# Redesigning a nanobody interface against a Paracoccus anti-sigma factor antagonist

This site on the anti-sigma factor antagonist from Paracoccus poses a mixed chemical problem. Leucine, valine and methionine side chains lie among lysines, arginines and acidic residues, spread over helices, loops and a strand. A binder has to cover the nonpolar surface while leaving the charges and backbone polar groups with a partner or with access to water.

Target sequence: MFRITRPAAGRSCEIRLRTGRLTATNATAFRDQVYDLIDQGEDRLVVDLAAVDFIDSTAISALVGVLKRLGMRGEIVLCGLSGSVAGMFRITRMDKVFPVFADCAAASAALRGRS

Starting nanobody (VHH) sequence: EVQLVESGGGVVQPGGSLRLSCAASGFTISDISIYWYRQAAGIERELIARIIGDLATNYVDSVKGRFTISRDNSENTMYLQMNSLRAEDTGLYYCAAGEPRIYLRGDPDYWGQGTLVTVSS

The predicted pose of the binder on its target:
């Protein structure tokens, strides 16, 4: 469902979705796996949605759940939103909740800019 | 012109309470994220409380259960209710607001000037 990469430069955890859809069928499993990463100490998350061309309300709830799990101890940023996914974020006002970047390199650089 | 103006700081004994207010002008605080930061002498400003949109409210552990962030959209004002105050809560308190950014790096769009809270016996 997704691939985890930890770039050598910095402390970010890059989570790249490998599915075209993040929906009720897989969003809870995705959330729970990210919860495990947070519980293991990952506190700088980059979620790459470049492969995803459709999300639903369960996917949004999963991302909000991850944000809540991180609390004040960490950051989550998103990248690679397609036009349809970006539209969904705007309609649901998720663009006011999550920092969004054009690609994973930009997102990772932003997390490193405070070294 | 955009402004955030804090008020309500002062001197209080340990165990006491204060309510900080932050009035916004030039923009509407509904639907955006709001924050309170504090800065003790010689220390970097730290985020202590936030409301992310209208979805999530978070606190650092040192204030959780004692401080409550809130907003009143009809007054275009945000608040920090501070209870059970301790000497380590002494510092300059700032309100802030803005679009989502990397929050822990102190990057909200709008900032107040700060209001001083002193907790001393």

All structures and all shifts in binding described here are computed predictions, with no measurement behind them. Residues are numbered sequentially along each chain, not by an antibody scheme.

## 1. D31G/Y103P

Binder Asp31, in CDR1, forms a salt bridge with target Arg93. Tyr103, in CDR3, hydrogen-bonds through its backbone to target Glu75 and also bonds to the backbone of target Val97. With glycine and proline in their places, the design ranks worse than the start and has no reliable pose. Glycine removes a charge and proline removes a backbone NH, so either could be responsible.

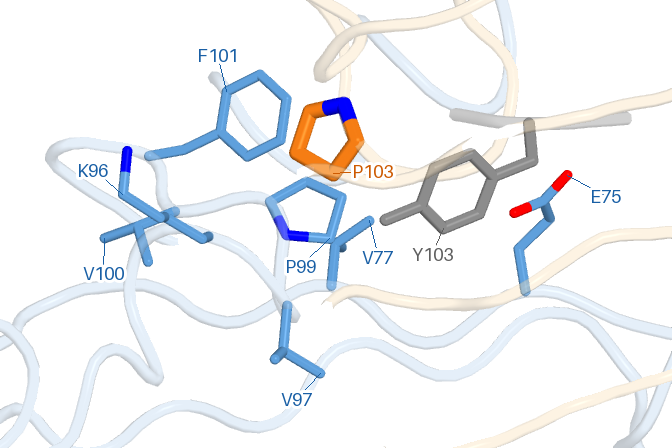
Y103P laid onto the earlier pose near target Glu75 and Val97, with the old side chain gray, the new one orange and target residues blue. Throughout, dashed lines are the polar contacts of just the one model drawn; the text follows the consensus of the predictions, so the two can differ.

## 2. L55W/L104N

Leu55, in CDR2, rests against target Val64, Met94 and Val97. Leu104, in CDR3, contacts target Met72, Gly74 and Glu75, and its backbone bonds to Glu75. Predicted binding is reduced, and the binder's placement becomes uncertain. Tryptophan may crowd the first patch, or asparagine may be too polar for the second.

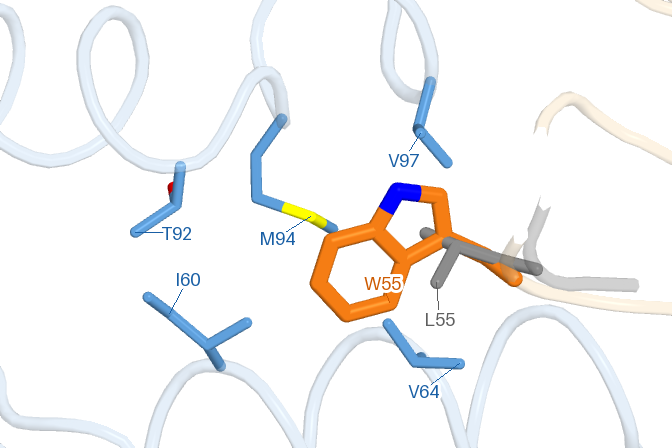
L55W beside target Val64, Met94 and Val97.

## 3. R50Y

Arg50, in CDR2, hydrogen-bonds to the backbone of target Gly71 and lies against Met72. Tyrosine here ranks worse, with no dependable bound structure. A rigid ring probably cannot reproduce the way arginine reaches this loop.

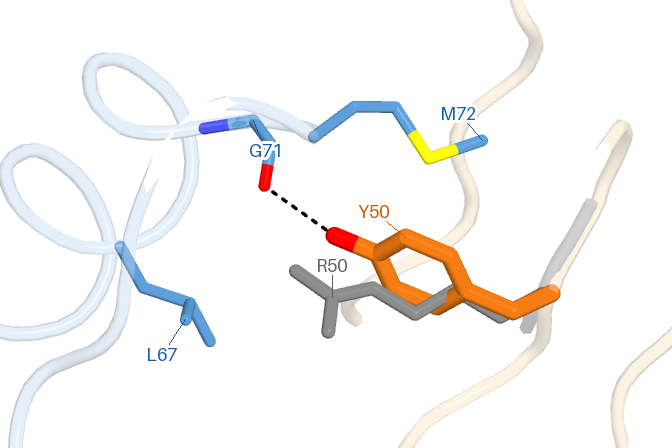
R50Y near target Leu67, Gly71 and Met72.

## 4. L55I

Binder Leu55, which touches target Val64, Met94 and Val97, becomes its isomer. Predicted binding is improved, and this becomes the best design so far. Ile55 keeps those partners and adds a hydrogen bond from its backbone to target Lys68. Branching closer to the main chain may seat the loop better while preserving nonpolar contact.

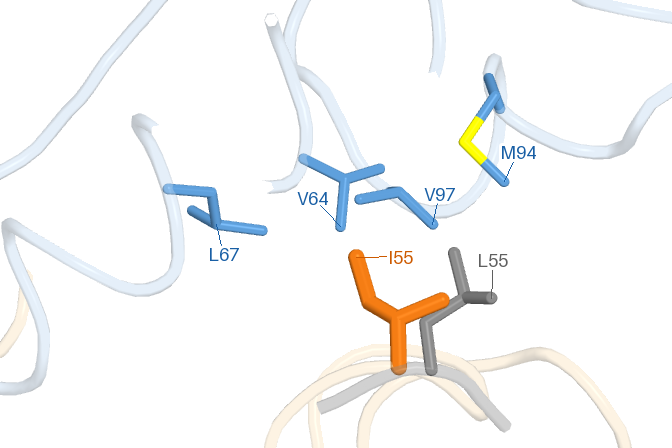
L55I among target Val64, Leu67, Met94 and Val97.

## 5. N58V/Y103D

In the L55I background, CDR2 Asn58 contacts target Gly71 and Met72, and binder Tyr103 has its backbone bond to target Glu75. The double change ranks far worse and yields no trustworthy pose. Aspartate may be repelled by Glu75, while valine removes a polar group beside the target loop.

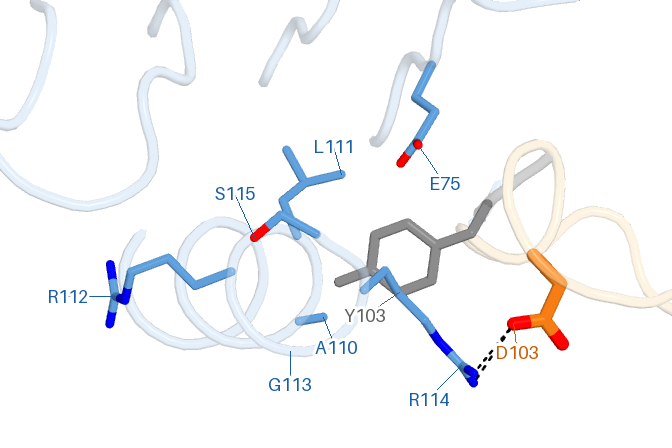
Y103D with target Glu75, Leu111 and Arg114.

## 6. Y103R

Arginine replaces binder Tyr103, whose backbone bonds to target Glu75. Predicted binding is reduced. Arg103 forms a salt bridge with Glu75, but the backbone bond disappears and binder Ile102 loses contact with target Arg114. The charge pair apparently does not make up for the disturbed loop.

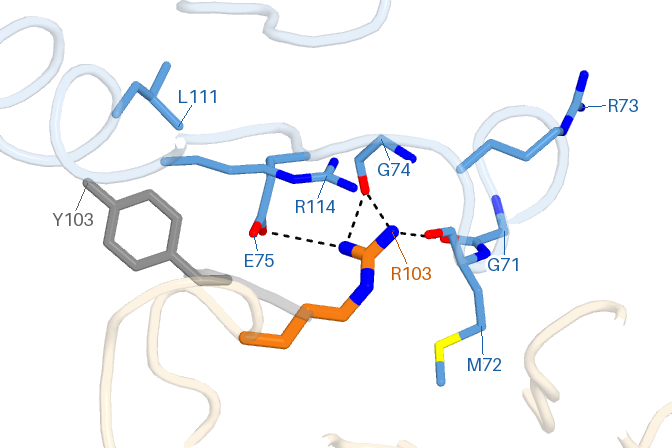
Y103R near target Gly74, Glu75 and Arg114.

## 7. Y103K

The same tyrosine, anchored to target Glu75, now becomes lysine. This design ranks worse and cannot be placed with confidence. Since neither positive residue helps, tyrosine's shape may matter more here than a charge complementary to Glu75.

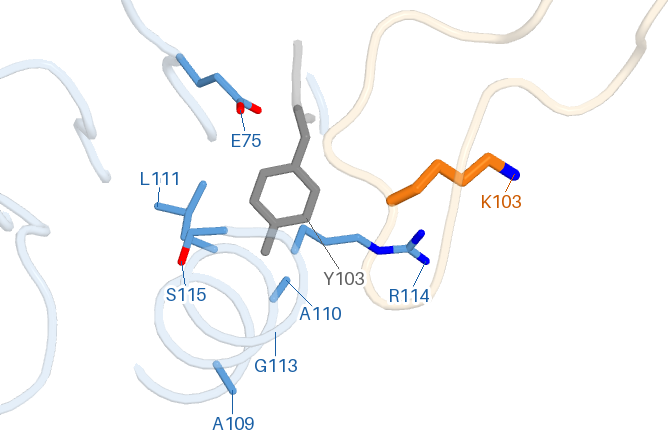
Y103K laid onto the earlier pose near target Glu75, Leu111 and Arg114.

## 8. Y103D/L104E

Binder Tyr103 and Leu104 both bond through their backbones to target Glu75, and the leucine also touches target Met72. Making both acidic reduces predicted binding and leaves the pose unresolved. Repulsion from Glu75 is a plausible cause, as is the loss of nonpolar surface.

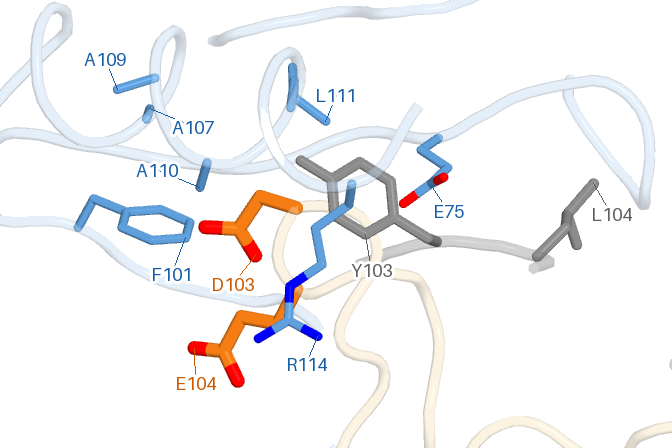
Y103D/L104E laid onto the earlier pose near target Glu75, Phe101 and Leu111.

## 9. P100Y

Pro100, in CDR3, sits against target Pro99. Exchanging it for tyrosine gives a design that ranks worse, with no well-defined complex. Proline restricts the backbone and may hold CDR3 in a useful shape, or tyrosine may simply be too large.

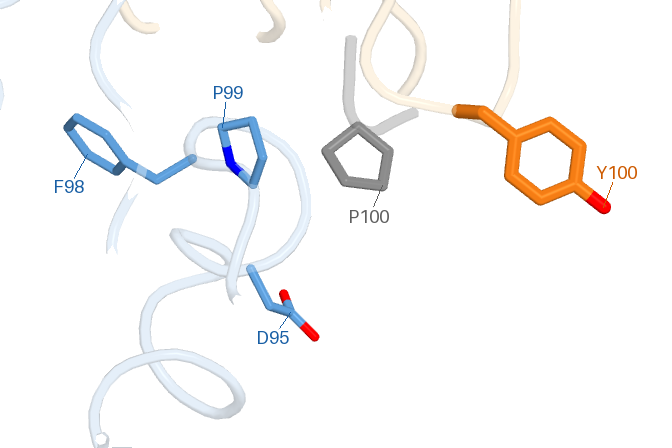
P100Y beside target Asp95, Phe98 and Pro99.

## 10. A56M/N58D

In CDR2, Ala56 only grazes target Lys68, while Asn58 contacts target Gly71 and Met72. The pair improves predicted binding and is carried forward with L55I.

Met56 now lies against target Leu67 and Lys68. Asp58 keeps the asparagine's contacts and adds a hydrogen bond to the Met72 backbone, although binder Ile55 loses its bond to Lys68. Methionine probably covers helix surface that alanine cannot reach, but either change could account for the gain.

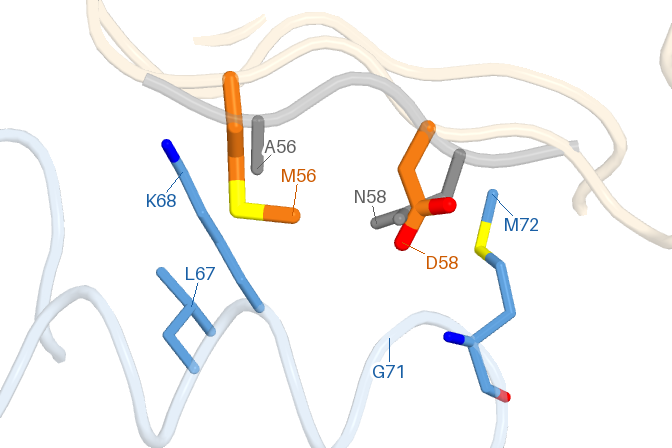
A56M/N58D with target Leu67, Lys68, Gly71 and Met72.

## 11. G53A/P108A

Gly53, in CDR2, makes marginal contact with target Lys96, and Pro108, in CDR3, has no steady partner on the target. With alanine at both, the design ranks better and becomes the best design so far.

Ala53 settles against Lys96, while Ala108 still makes no lasting contact. Binder Val60 and Leu104 both lose touch with target Met72. The methyl at 53 may suit the hydrocarbon stem of the lysine, but an indirect effect of position 108 on CDR3 is also possible.

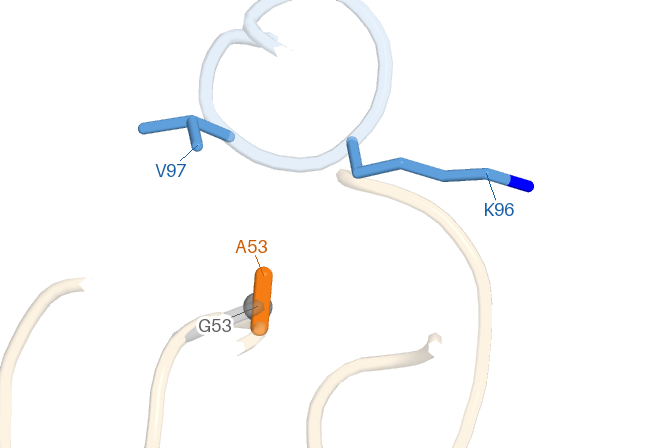
G53A beside target Lys96 and Val97.

## 12. D58Y/L104I

Binder Asp58 now touches only target Met72. Binder Leu104 contacts target Gly74 and Glu75, with a backbone bond to the latter. Replacing both greatly reduces predicted binding.

Tyr58 spreads over target Lys68, Gly71 and Met72, and Ile104 keeps Glu75 but loses Gly74. Binder Met56 and Val60 gain contacts, yet Ile55 loses target Val97 and binder Arg105 comes close to target Arg44. That repulsion and the shifted packing may outweigh the added contact.

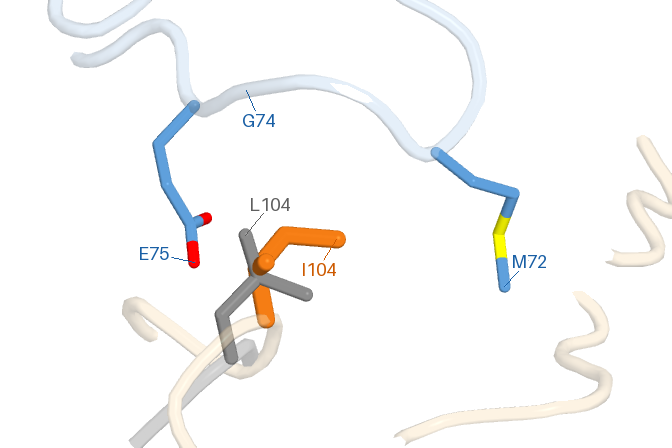
L104I near target Met72, Gly74 and Glu75.

## 13. D58V/I102M

This design changes binder Asp58, next to target Met72, and CDR3 Ile102, which nestles against target Glu75, Ala110 and Leu111. It ranks far worse. Val58 adds target Gly71 and Met102 adds target Val77 and Phe101, but binder Tyr103 and Leu104 both lose their backbone bonds to Glu75. Extra packing seems a poor trade for those bonds.

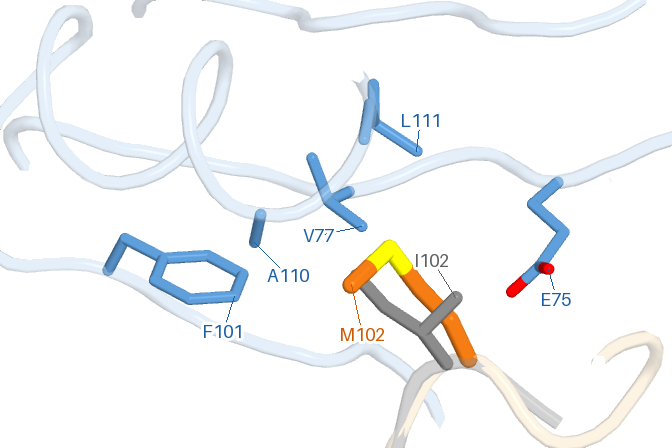
I102M among target Glu75, Val77, Phe101, Ala110 and Leu111.

## 14. Y59D/R101Y

Tyr59, in CDR2, brushes target Met72, and Arg101, in CDR3, brushes target Glu75 and Pro99. Predicted binding is reduced. Both new residues stay peripheral, with Tyr101 no longer reaching Glu75. Binder Ile102 and Tyr103 gain contacts while Leu104 loses target Gly74. These shifts do not clearly explain the result.

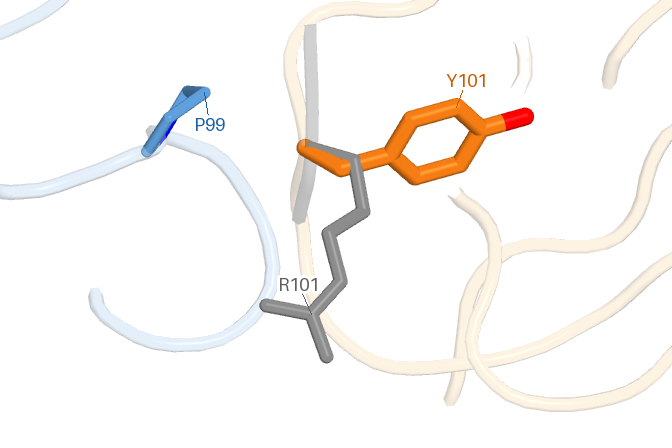
R101Y beside target Pro99.

## 15. I55R/L104N

Binder Ile55 lies on target Met94 and Val97, and binder Leu104 on target Gly74 and Glu75. Swapping both for polar residues ranks worse. Arg55 keeps its partners and bonds to the backbone of target Thr92. Asn104 retains the backbone bond to Glu75 and adds another hydrogen bond to it, but loses the leucine's packing. The new bonds may not repay the cost of stripping water from these polar groups.

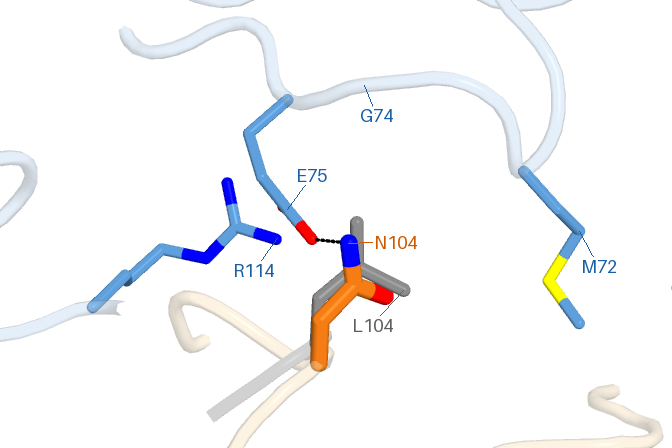
L104N with target Met72, Gly74, Glu75 and Arg114.

## 16. R101K

Lysine replaces binder Arg101, which only skims target Glu75 and Pro99. Predicted binding is essentially unchanged, and the change is not kept. Lys101 makes the same light contacts, and binder Tyr103 gains packing against Glu75. This peripheral position appears to accept either positive side chain.

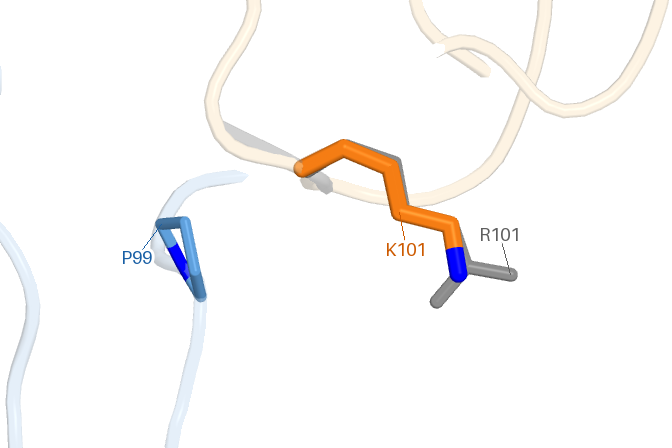
R101K beside target Pro99.

## 17. R50I/Y59L

Binder Arg50 bonds to the backbone of target Gly71 and rests on Met72, which binder Tyr59 touches lightly. The design ranks worse. Ile50 and Leu59 preserve the Met72 contacts, but isoleucine cannot make the side-chain hydrogen bond. New bonds from binder Asp58 and Tyr103 to the target loop's backbone apparently do not compensate. As with R50Y, losing the arginine is a likely cause.

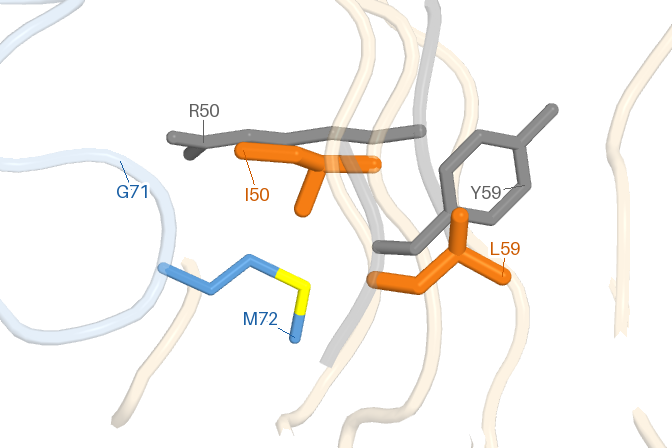
R50I/Y59L near target Gly71 and Met72.

## 18. A53L/D58I

Binder Ala53 contacts target Lys96, and binder Asp58 contacts target Met72. With leucine and isoleucine there, predicted binding is sharply reduced.

Leu53 reaches target Arg93, Lys96 and Val97, Ile58 touches Gly71 and Met72, and binder Ser30 and Ser33 gain hydrogen bonds. However, binder Arg50 leaves Gly71 and Met72 for the backbone of target Val97, which Ile55 no longer touches. The pattern suggests that CDR2 is pushed out of its favored position.

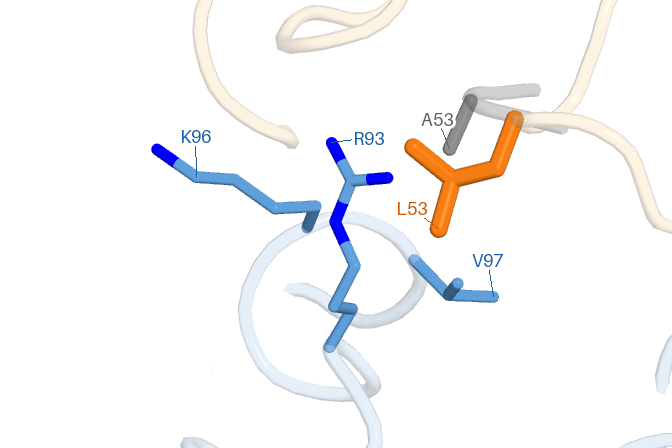
A53L with target Arg93, Lys96 and Val97.

## 19. I52F/A53W

In CDR2, Ile52 sits against target Leu67 and Val97, and Ala53 against target Lys96. The aromatic pair ranks far worse. Phe52 keeps Leu67 but loses Val97, while Trp53 contacts target Arg93 as well as Lys96. The rings are probably too bulky for a close fit here.

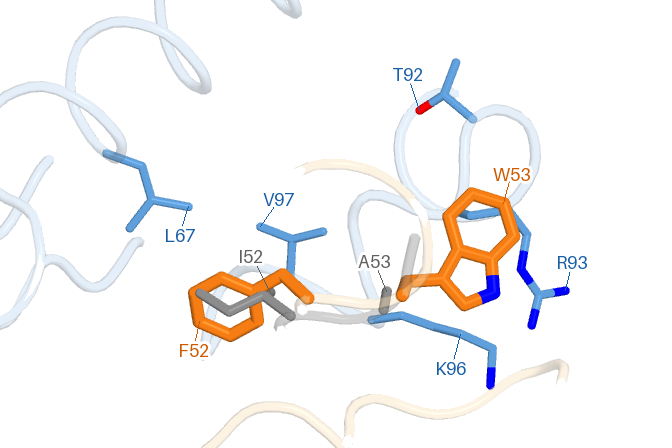
I52F/A53W near target Leu67, Arg93, Lys96 and Val97.

## The final design

The best design overall is design 11, which carries G53A/L55I/A56M/N58D/P108A. It ranks far better than the start, and its interface is predicted with moderate confidence.

Final sequence: EVQLVESGGGVVQPGGSLRLSCAASGFTISDISIYWYRQAAGIERELIARIIADIMTDYVDSVKGRFTISRDNSENTMYLQMNSLRAEDTGLYYCAAGEPRIYLRGDADYWGQGTLVTVSS

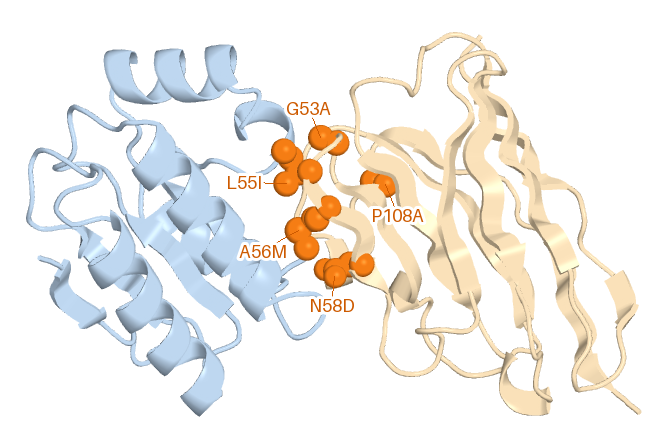
The whole final complex, with the target pale blue, the binder pale orange and side chains that differ from the start as orange spheres.

## What this target wants from a binder

In CDR2, the predictions favor moderately sized nonpolar side chains against the target's helices: Ile52 on target Leu67 and Val97, Ile55 on Met94 and Val97, and Met56 on Leu67 and Lys68. A small alanine at binder position 53 suits target Lys96. At the target's Gly71–Met72 loop they favor polar binder residues, with Arg50 supplying a hydrogen bond and Asp58 alongside.

In CDR3, they favor keeping Pro100 and the Ile102–Tyr103–Leu104 stretch, whose backbone bonds to target Glu75. The final model also retains salt bridges from binder Asp31 to target Arg93 and from binder Glu99 to target Lys96, although neither is tested alone.

Single changes argue against tyrosine at binder positions 50 and 100 and against a positive charge at 103. Evidence from paired changes, which is less direct, argues against bulk at 52 and 53, hydrophobic residues at 58, and acids at 103 and 104. Several designs gain contacts and still rank worse, so the predictions favor added packing that leaves the Glu75 backbone bonds and the seating of CDR2 intact.